Q: What is the target, and where does the binder sit?

A: It is a DUF4258 domain-containing protein, or possibly one domain of it. The site spans helical residues, a face formed by strands, and nearby loops. Binding effects and structures here are computational predictions, with no experimental measurements behind them.

Q: The target sequence is: MLVYIEVLSKLGQQIRTTKRHWDAIVGKHESVTGLEEQVKETLRNPAYVRLSKEDKAVYLYYAPYGGYFLCVVCRHLNGDGFIITAYLTDKIKKGVTVYETD

The starting binder, a 66-residue minibinder, is: QELEEFLEAVDEYFEKFYKQGQKAKKSGNLAAYKAAYEAVVSELRKKGLKNAVEQFESIYRVLKNQ

Structure prediction before any mutation:
């Protein structure tokens, strides 16, 4: 098993994903094909982070990208985390804002 | 050690769930979607990987709404 994406997020969590996992995300959301660096940057320097209303361990990191937002959905686990999915969207999901940049 | 076992389990079982579960969801077969999730969780519980079970619960909830 090899870690493919690993980045320390703005919220201090070491977020990881494997190549198998990344390929599955791209297979569903082809628009994020090749956006590995943009995903890392979104986690490092998000414009917004929302806490999921459905799962208190799940955080949605958003950054502007190409007239849309890149959303990276992560689960946090005591200083670590994993990417669940990522996609481009024109809407920020409602929820509790836990971070917002100026 | 526990983190490494967790990462290997997530890597192996995530691909199985993602492929089978998303295919079932796209076809409207929500029972098969839930069954794919439950199959993964059953194997993780047999291995005693509690944190991985919680991760897949989060994965299930997030992807269910996709």
């Amino acid at each position: 098993m090899l870690v493919y994406i690993e980045v320390l997020s703005k919220l201090g969590q070491q977020i990881r994903t494997t190549k198998r996992h990344w390929d599955a995300i791209v297979g569903k959301h082809e628009s994020v094909t090749g956006l590995e660096e943009q995903v890392k940057e979104t986690l490092r320097n998000p414009a917004y982070v929302r806490l999921s209303k459905e799962d208190k361990a799940v955080y949605l990191y958003y950054a502007p990208y190409g007239g849309y937002f890149l959303c990276v959905v992560c689960r946090h686990l005591n200083g670590d985390g994993f990417i669940i999915t990522a996609y481009l969207t024109d809407k920020i999901k409602k929820g509790v804002t836990v971070y917002e940049t100026d | 050690q526990e983190l490494e076992e967790f990462l290997e389990a997530v890597d192996e079982y995530f691909e199985k769930f993602y492929k089978q579960g998303q295919k079932a969801k796209k076809s409207g077969n929500l029972a098969a979607y839930k069954a794919a999730y439950e199959a993964v969780v059953s194997e993780l519980r047999k291995k005693g990987l509690k944190n991985a079970v919680e991760q897949f619960e989060s994965i299930y909830r997030v992807l269910k709404n996709q």

How do they meet?

A: The binder's helix 1 runs past the target's M1, T18, R20, H21, A24 and K28. Its helix 3 lies against the target's D55, R75, F82 and I84. Each step mutates the parent, meaning the best binder so far.

Q: Briefly: L7M, Q55R and Q66N, and binding?

A: Predicted to suffer, so the parent stays. Its L7 rests on the target's M1 and F82, Q55 on the target's R75 and F82, and Q66 hydrogen-bonds to the target's H29. The mutant has no reliable pose. An arginine beside the target's R75 could be repelled, but the three mutations cannot be separated.

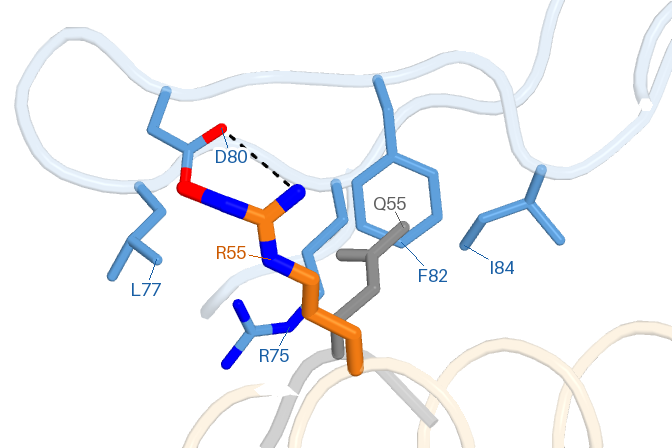
Q55R near the target's R75, F82 and I84, with the old side chain gray, the new one orange and target residues blue. Only one of the repeated predictions is pictured each time, with dashes for its possible hydrogen bonds; the text goes by what most predictions agree on, which may be fewer bonds.

Q: If L3E and R61S were the only differences from the parent, would binding stay the same?

A: No, it is predicted to decrease, and both are dropped. L3 only grazes the target's R16 and D80, while R61 forms a salt bridge with the target's D55. Serine cannot replace that charge pair, a plausible cost, though the mutant's placement is too uncertain to tell.

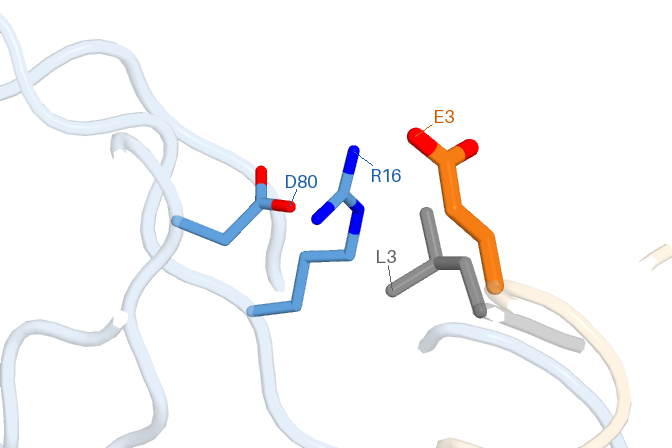
L3E with the target's R16 and D80.

Q: What would you expect from D11E?

A: Weaker binding, likely, so it is not kept. In helix 1, D11 hydrogen-bonds to the target's T18 and pairs with its R20. Glutamate keeps the charge but reaches one carbon farther, which may not fit in this parent. No dependable pose emerges to check that.

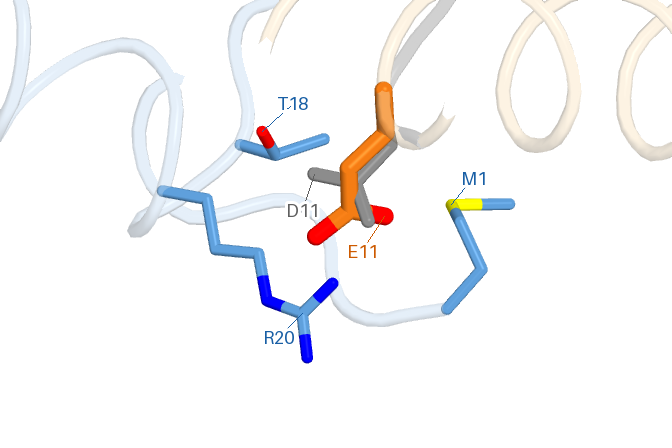
D11E with the target's M1, T18 and R20.

Q: And Q22E, in brief?

A: It improves predicted binding and enters the parent. In helix 1, Q22 hardly reaches the target's K28, whereas E22 makes a salt bridge with it. The gain probably comes from giving that lysine an opposite charge, especially with the binder's own K25 close by.

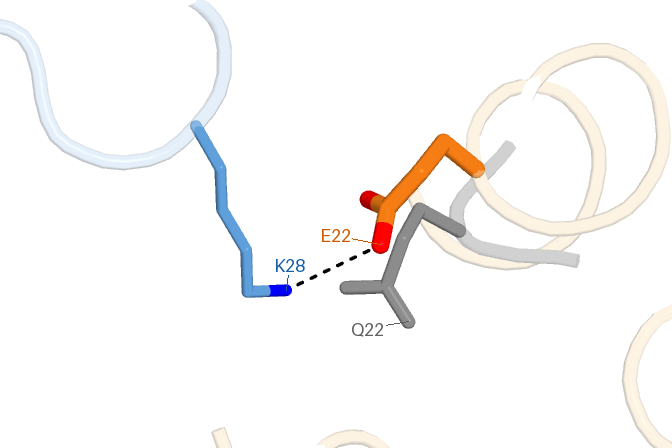
Q22E with the target's K28.

Q: Would binding be unchanged with L7I and Q55F?

A: No, it is predicted to increase, and both carry forward. Residue 7 shifts from the target's M1 to its V3. In helix 3, F55 keeps glutamine's contacts with the target's R75 and F82, gives up L77, and adds H21 and I84. An aromatic ring plausibly fills this partly hydrophobic patch better, though L7I may share the credit.

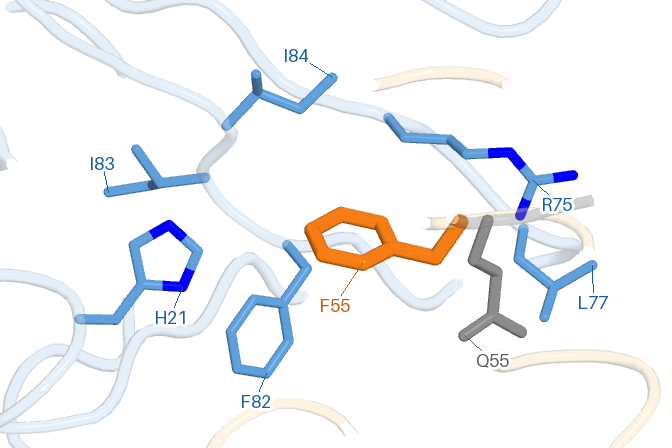
Q55F among the target's H21, R75, F82 and I84.

Q: What should I expect from E15L with S58T?

A: Much weaker predicted binding, so neither stays. E15's salt bridge to the target's R20 becomes a packing contact from leucine. S58 hydrogen-bonds to the target's D55 and R75, but T58 keeps only the bond to R75. Threonine's extra methyl may disturb that polar arrangement, though either mutation could be responsible.

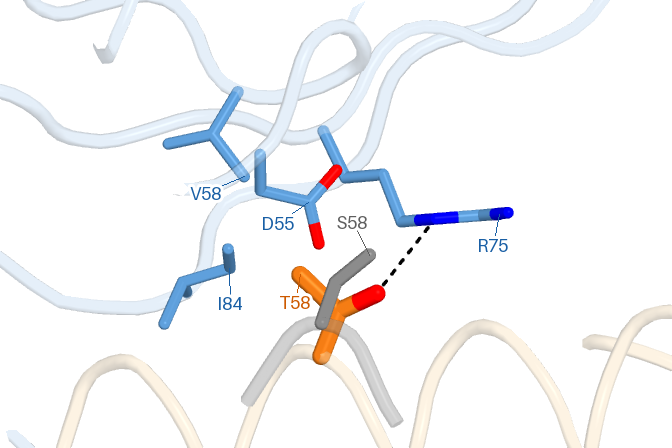
S58T with the target's D55, V58, R75 and I84.

Q: What do D11R and S58T do to binding?

A: They impair it severely in the prediction and are discarded. The mutant has no trustworthy pose. Arginine replaces the acid paired with the target's R20, inviting repulsion, while threonine again replaces the serine linking the target's D55 and R75. S58T is now common to two large losses, but is isolated in neither.

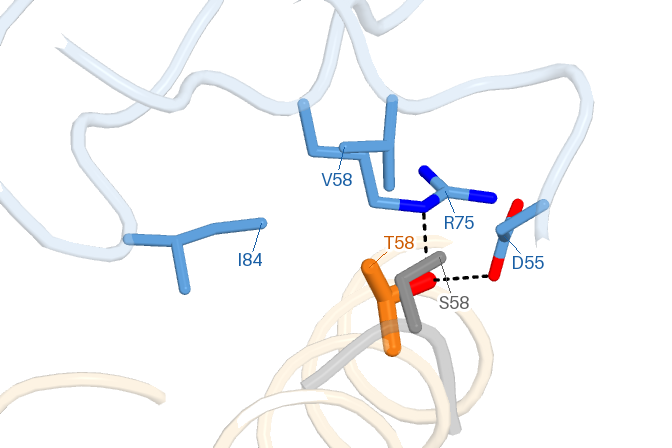
S58T beside the target's D55 and R75.

Q: If only V10A and E54D changed, would binding hold?

A: Yes, it is predicted to stay about the same, so the parent stands. A10 loses valine's contact with the target's F82, and the shorter D54 gives up the salt bridge to the target's R75. Those contacts may be dispensable, or offset by the binder's V62 settling onto the target's V73 and I84.

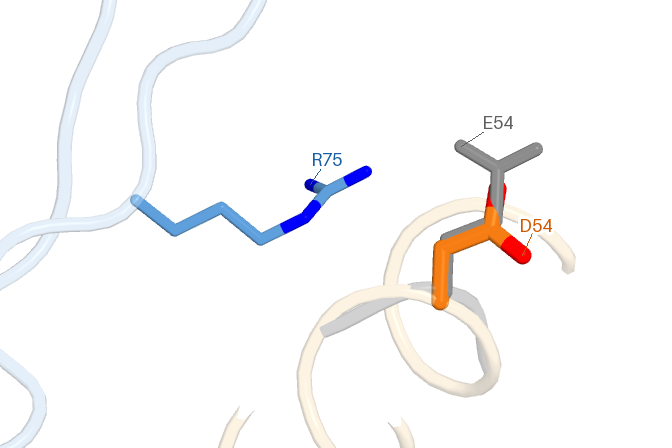
E54D with the target's R75.

Q: What would you expect from F55S, R61V and L63I?

A: Far weaker binding, probably, and none is kept. S55 hydrogen-bonds to the target's R75 but loses the ring's contacts with H21 and I84. V61 cannot form arginine's salt bridge to the target's D55, and I63 only brushes the target's I84, where leucine packs. Helix 3 seems to lose too much at once.

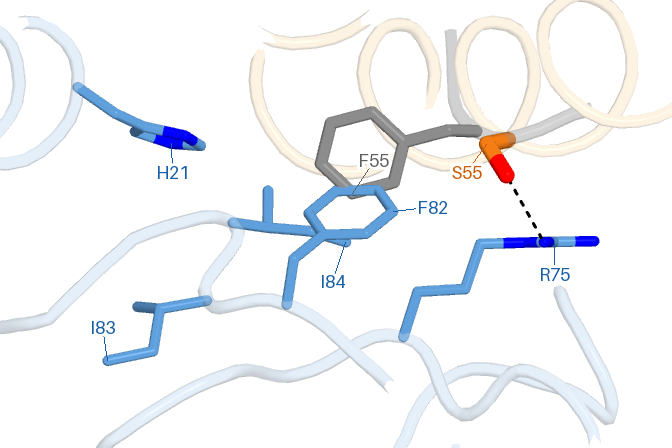
F55S among the target's H21, R75, F82 and I84.

Q: Briefly: D11E, Y18M and I59A?

A: Predicted binding improves, and all three join the parent. E11 keeps the hydrogen bond to the target's T18 and lies against R20, without the salt bridge. M18 covers the target's A24 and K28 as tyrosine does, and A59 still touches the target's I84. The binder's V62 gains contact with the target's V73 and I84, so the smaller residue 59 may let helix 3 settle.

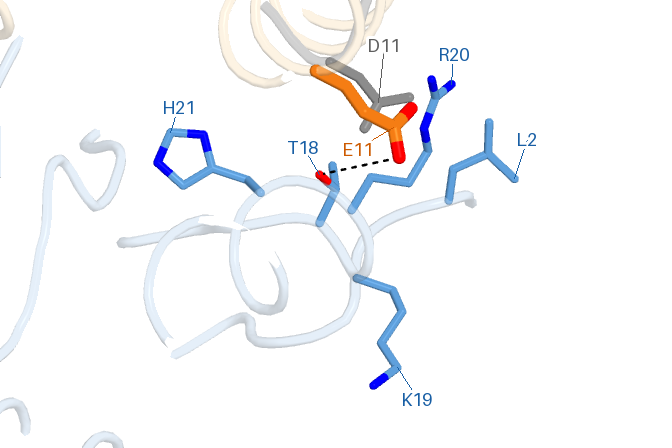
D11E with the target's L2, T18 and R20.

Q: How does that square with D11E alone?

A: Alone, it lowers predicted binding in an earlier parent. Here its surroundings may accommodate it, or the other two mutations may outweigh its cost.

Q: Would N65D alone leave binding as it is?

A: Yes, roughly, by prediction, and it is not adopted. Near the end of helix 3, N65 scarcely touches the target's E54. D65 puts a like charge near that glutamate, apparently at little cost, perhaps because the helix end is exposed to water.

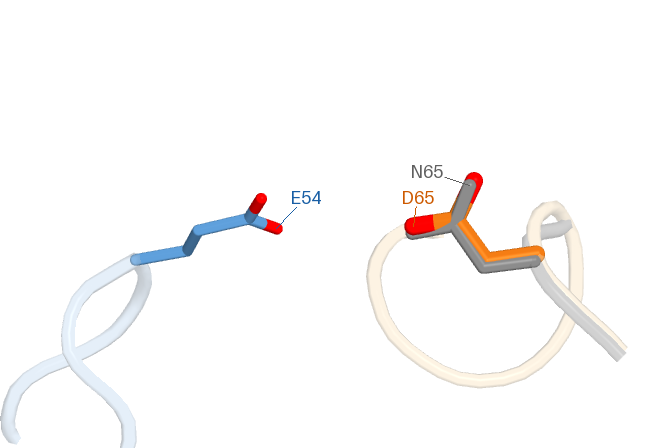
N65D with the target's E54.

Q: What would you expect from L30M?

A: Roughly unchanged predicted binding, so leucine stays. Position 30 is in helix 2, and neither side chain makes lasting contact with the target. Exchanging similar hydrophobic residues away from the interface plausibly matters little.

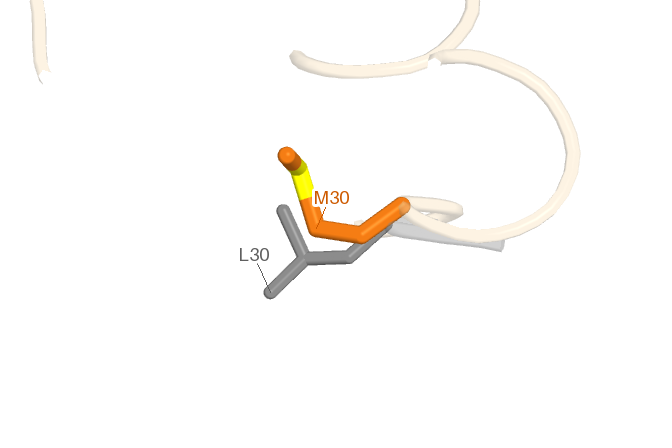
L30M, with no target residue near enough to be drawn.

Q: F6N, E11L and Q66E: what happens to binding?

A: It falls sharply in the prediction, and the parent remains. N6 loses phenylalanine's contact with the target's F82, and L11 packs nearby but cannot hydrogen-bond to the target's T18. At the binder's tail, E66 adds a salt bridge to the target's K28 and a hydrogen bond to its T85. Those attractive-looking contacts do not rescue the combination.

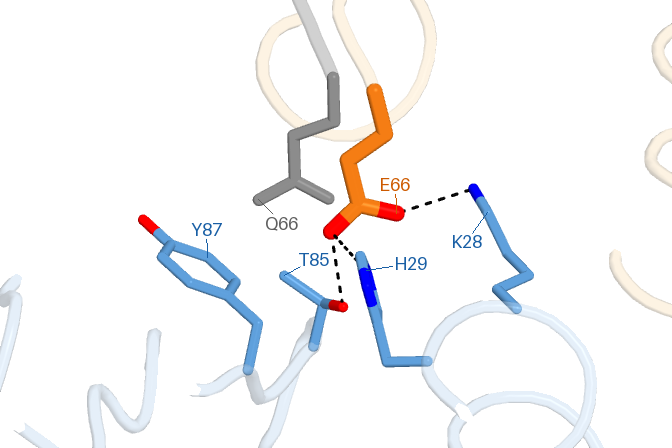
Q66E with the target's K28, H29, T85 and Y87.

Q: If E15V were the only difference, would binding stay the same?

A: No, it is predicted to increase, and V15 is kept. The salt bridge to the target's R20 gives way to packing against that arginine, and the binder's neighboring F14 now reaches the target's I25. Arginine has a nonpolar stem, which a compact hydrophobic residue may suit. Leucine's earlier loss comes with S58T, so it does not settle whether larger residues fit.

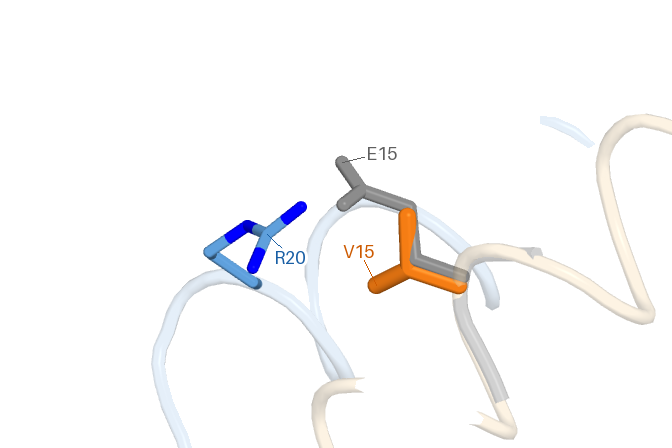
E15V with the target's R20.

Q: What would you expect from V15T and Q66E?

A: Much weaker binding, likely, and both are set aside. T15 hardly touches the target's R20. E66 still rests on the target's Y87 but loses glutamine's packing on K28 and its hydrogen bond to H29. The salt bridge seen earlier for E66 does not recur.

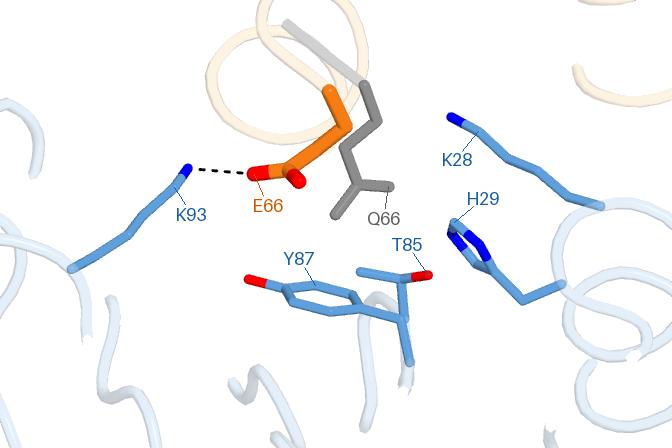
Q66E near the target's K28, H29 and Y87.

Q: And V15T by itself?

A: It impairs predicted binding, so valine stays. Threonine has valine's shape with a hydroxyl replacing a methyl, yet packing on the target's R20 fades and the binder's F14 loses the target's I25. That suggests valine's nonpolar surface matters. The loss is smaller than with Q66E added, implying that Q66E has its own cost.

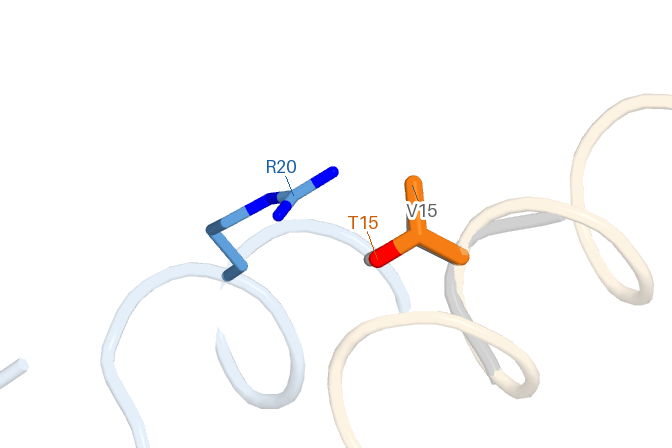
V15T with the target's R20.

Q: Would E2T and E8P leave binding unchanged?

A: No, it is predicted to increase, and both carry forward. Residue 2 has no persistent target contact before or after, and P8 loses glutamate's contact with the target's L2. Elsewhere, the binder's L3 gains the target's D80, and F55 gains the target's I83. Proline might reshape the start of helix 1, but the contacts do not clearly explain the improvement.

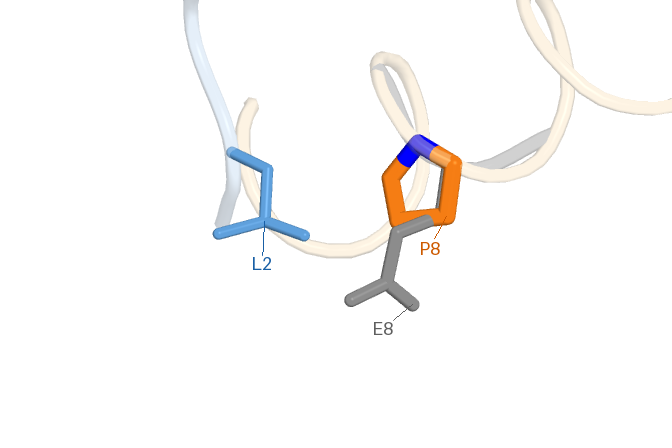
E8P with the target's L2.

Q: What would you expect from F14M and R61Q?

A: Weaker binding, probably, so the parent is retained. F14 spans the target's H21, A24 and I25, while M14 reaches only H21. Q61 loses arginine's salt bridge and packing with the target's D55. Either loss could account for the result.

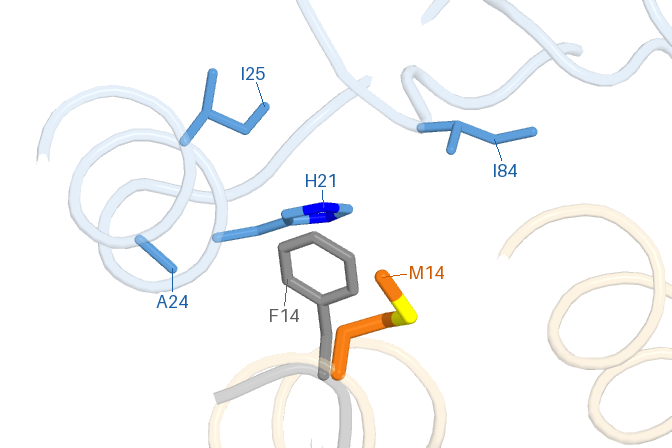
F14M with the target's H21, A24 and I25.

Q: Which design comes out best overall?

A: The one carrying E2T, L7I, E8P, D11E, E15V, Y18M, Q22E, Q55F and I59A. It has a confidently modelled interface and is predicted to bind far better than the start.

Its sequence is: QTLEEFIPAVEEYFVKFMKQGEKAKKSGNLAAYKAAYEAVVSELRKKGLKNAVEFFESAYRVLKNQ

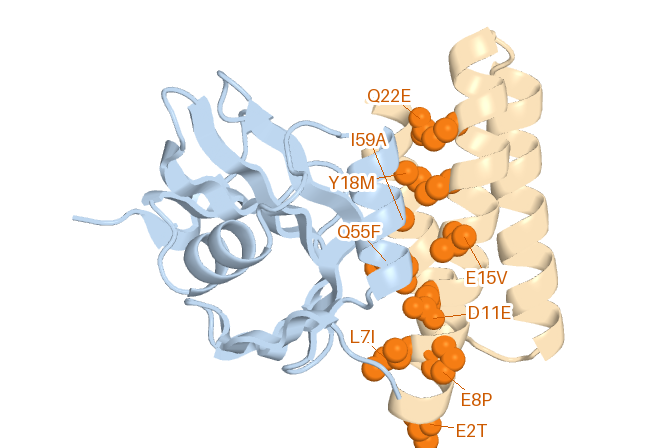
The final complex, with the target pale blue, the binder pale orange and side chains that differ from the start as orange spheres.

Q: So what does this target want from a binder?

A: Along helix 1, the predictions favor an acid at 22 for the target's K28 and valine at 15 against the target's R20, each supported by a single mutation. With less direct evidence, they favor phenylalanine at 14 over the target's H21, A24 and I25, phenylalanine at 6 on its F82, and an acid at 11 hydrogen-bonding to its T18. The preferred length of that acid may depend on its surroundings.

Along helix 3, they favor an aromatic ring at 55 among the target's H21, R75, F82 and I84, serine at 58 linking the target's D55 and R75, and arginine at 61 paired with that same D55. Small hydrophobic residues at 59 and 62 cover the target's I84, and glutamine at 66 reaches its H29.

The predictions argue against threonine at 15 and glutamate at 66. Arginine at 11 or 55, threonine at 58 and replacing R61 also look risky, though these appear only in combinations. A salt bridge is worth judging by its position: adding one at 22 helps predicted binding, but so does trading one for nonpolar packing at 15.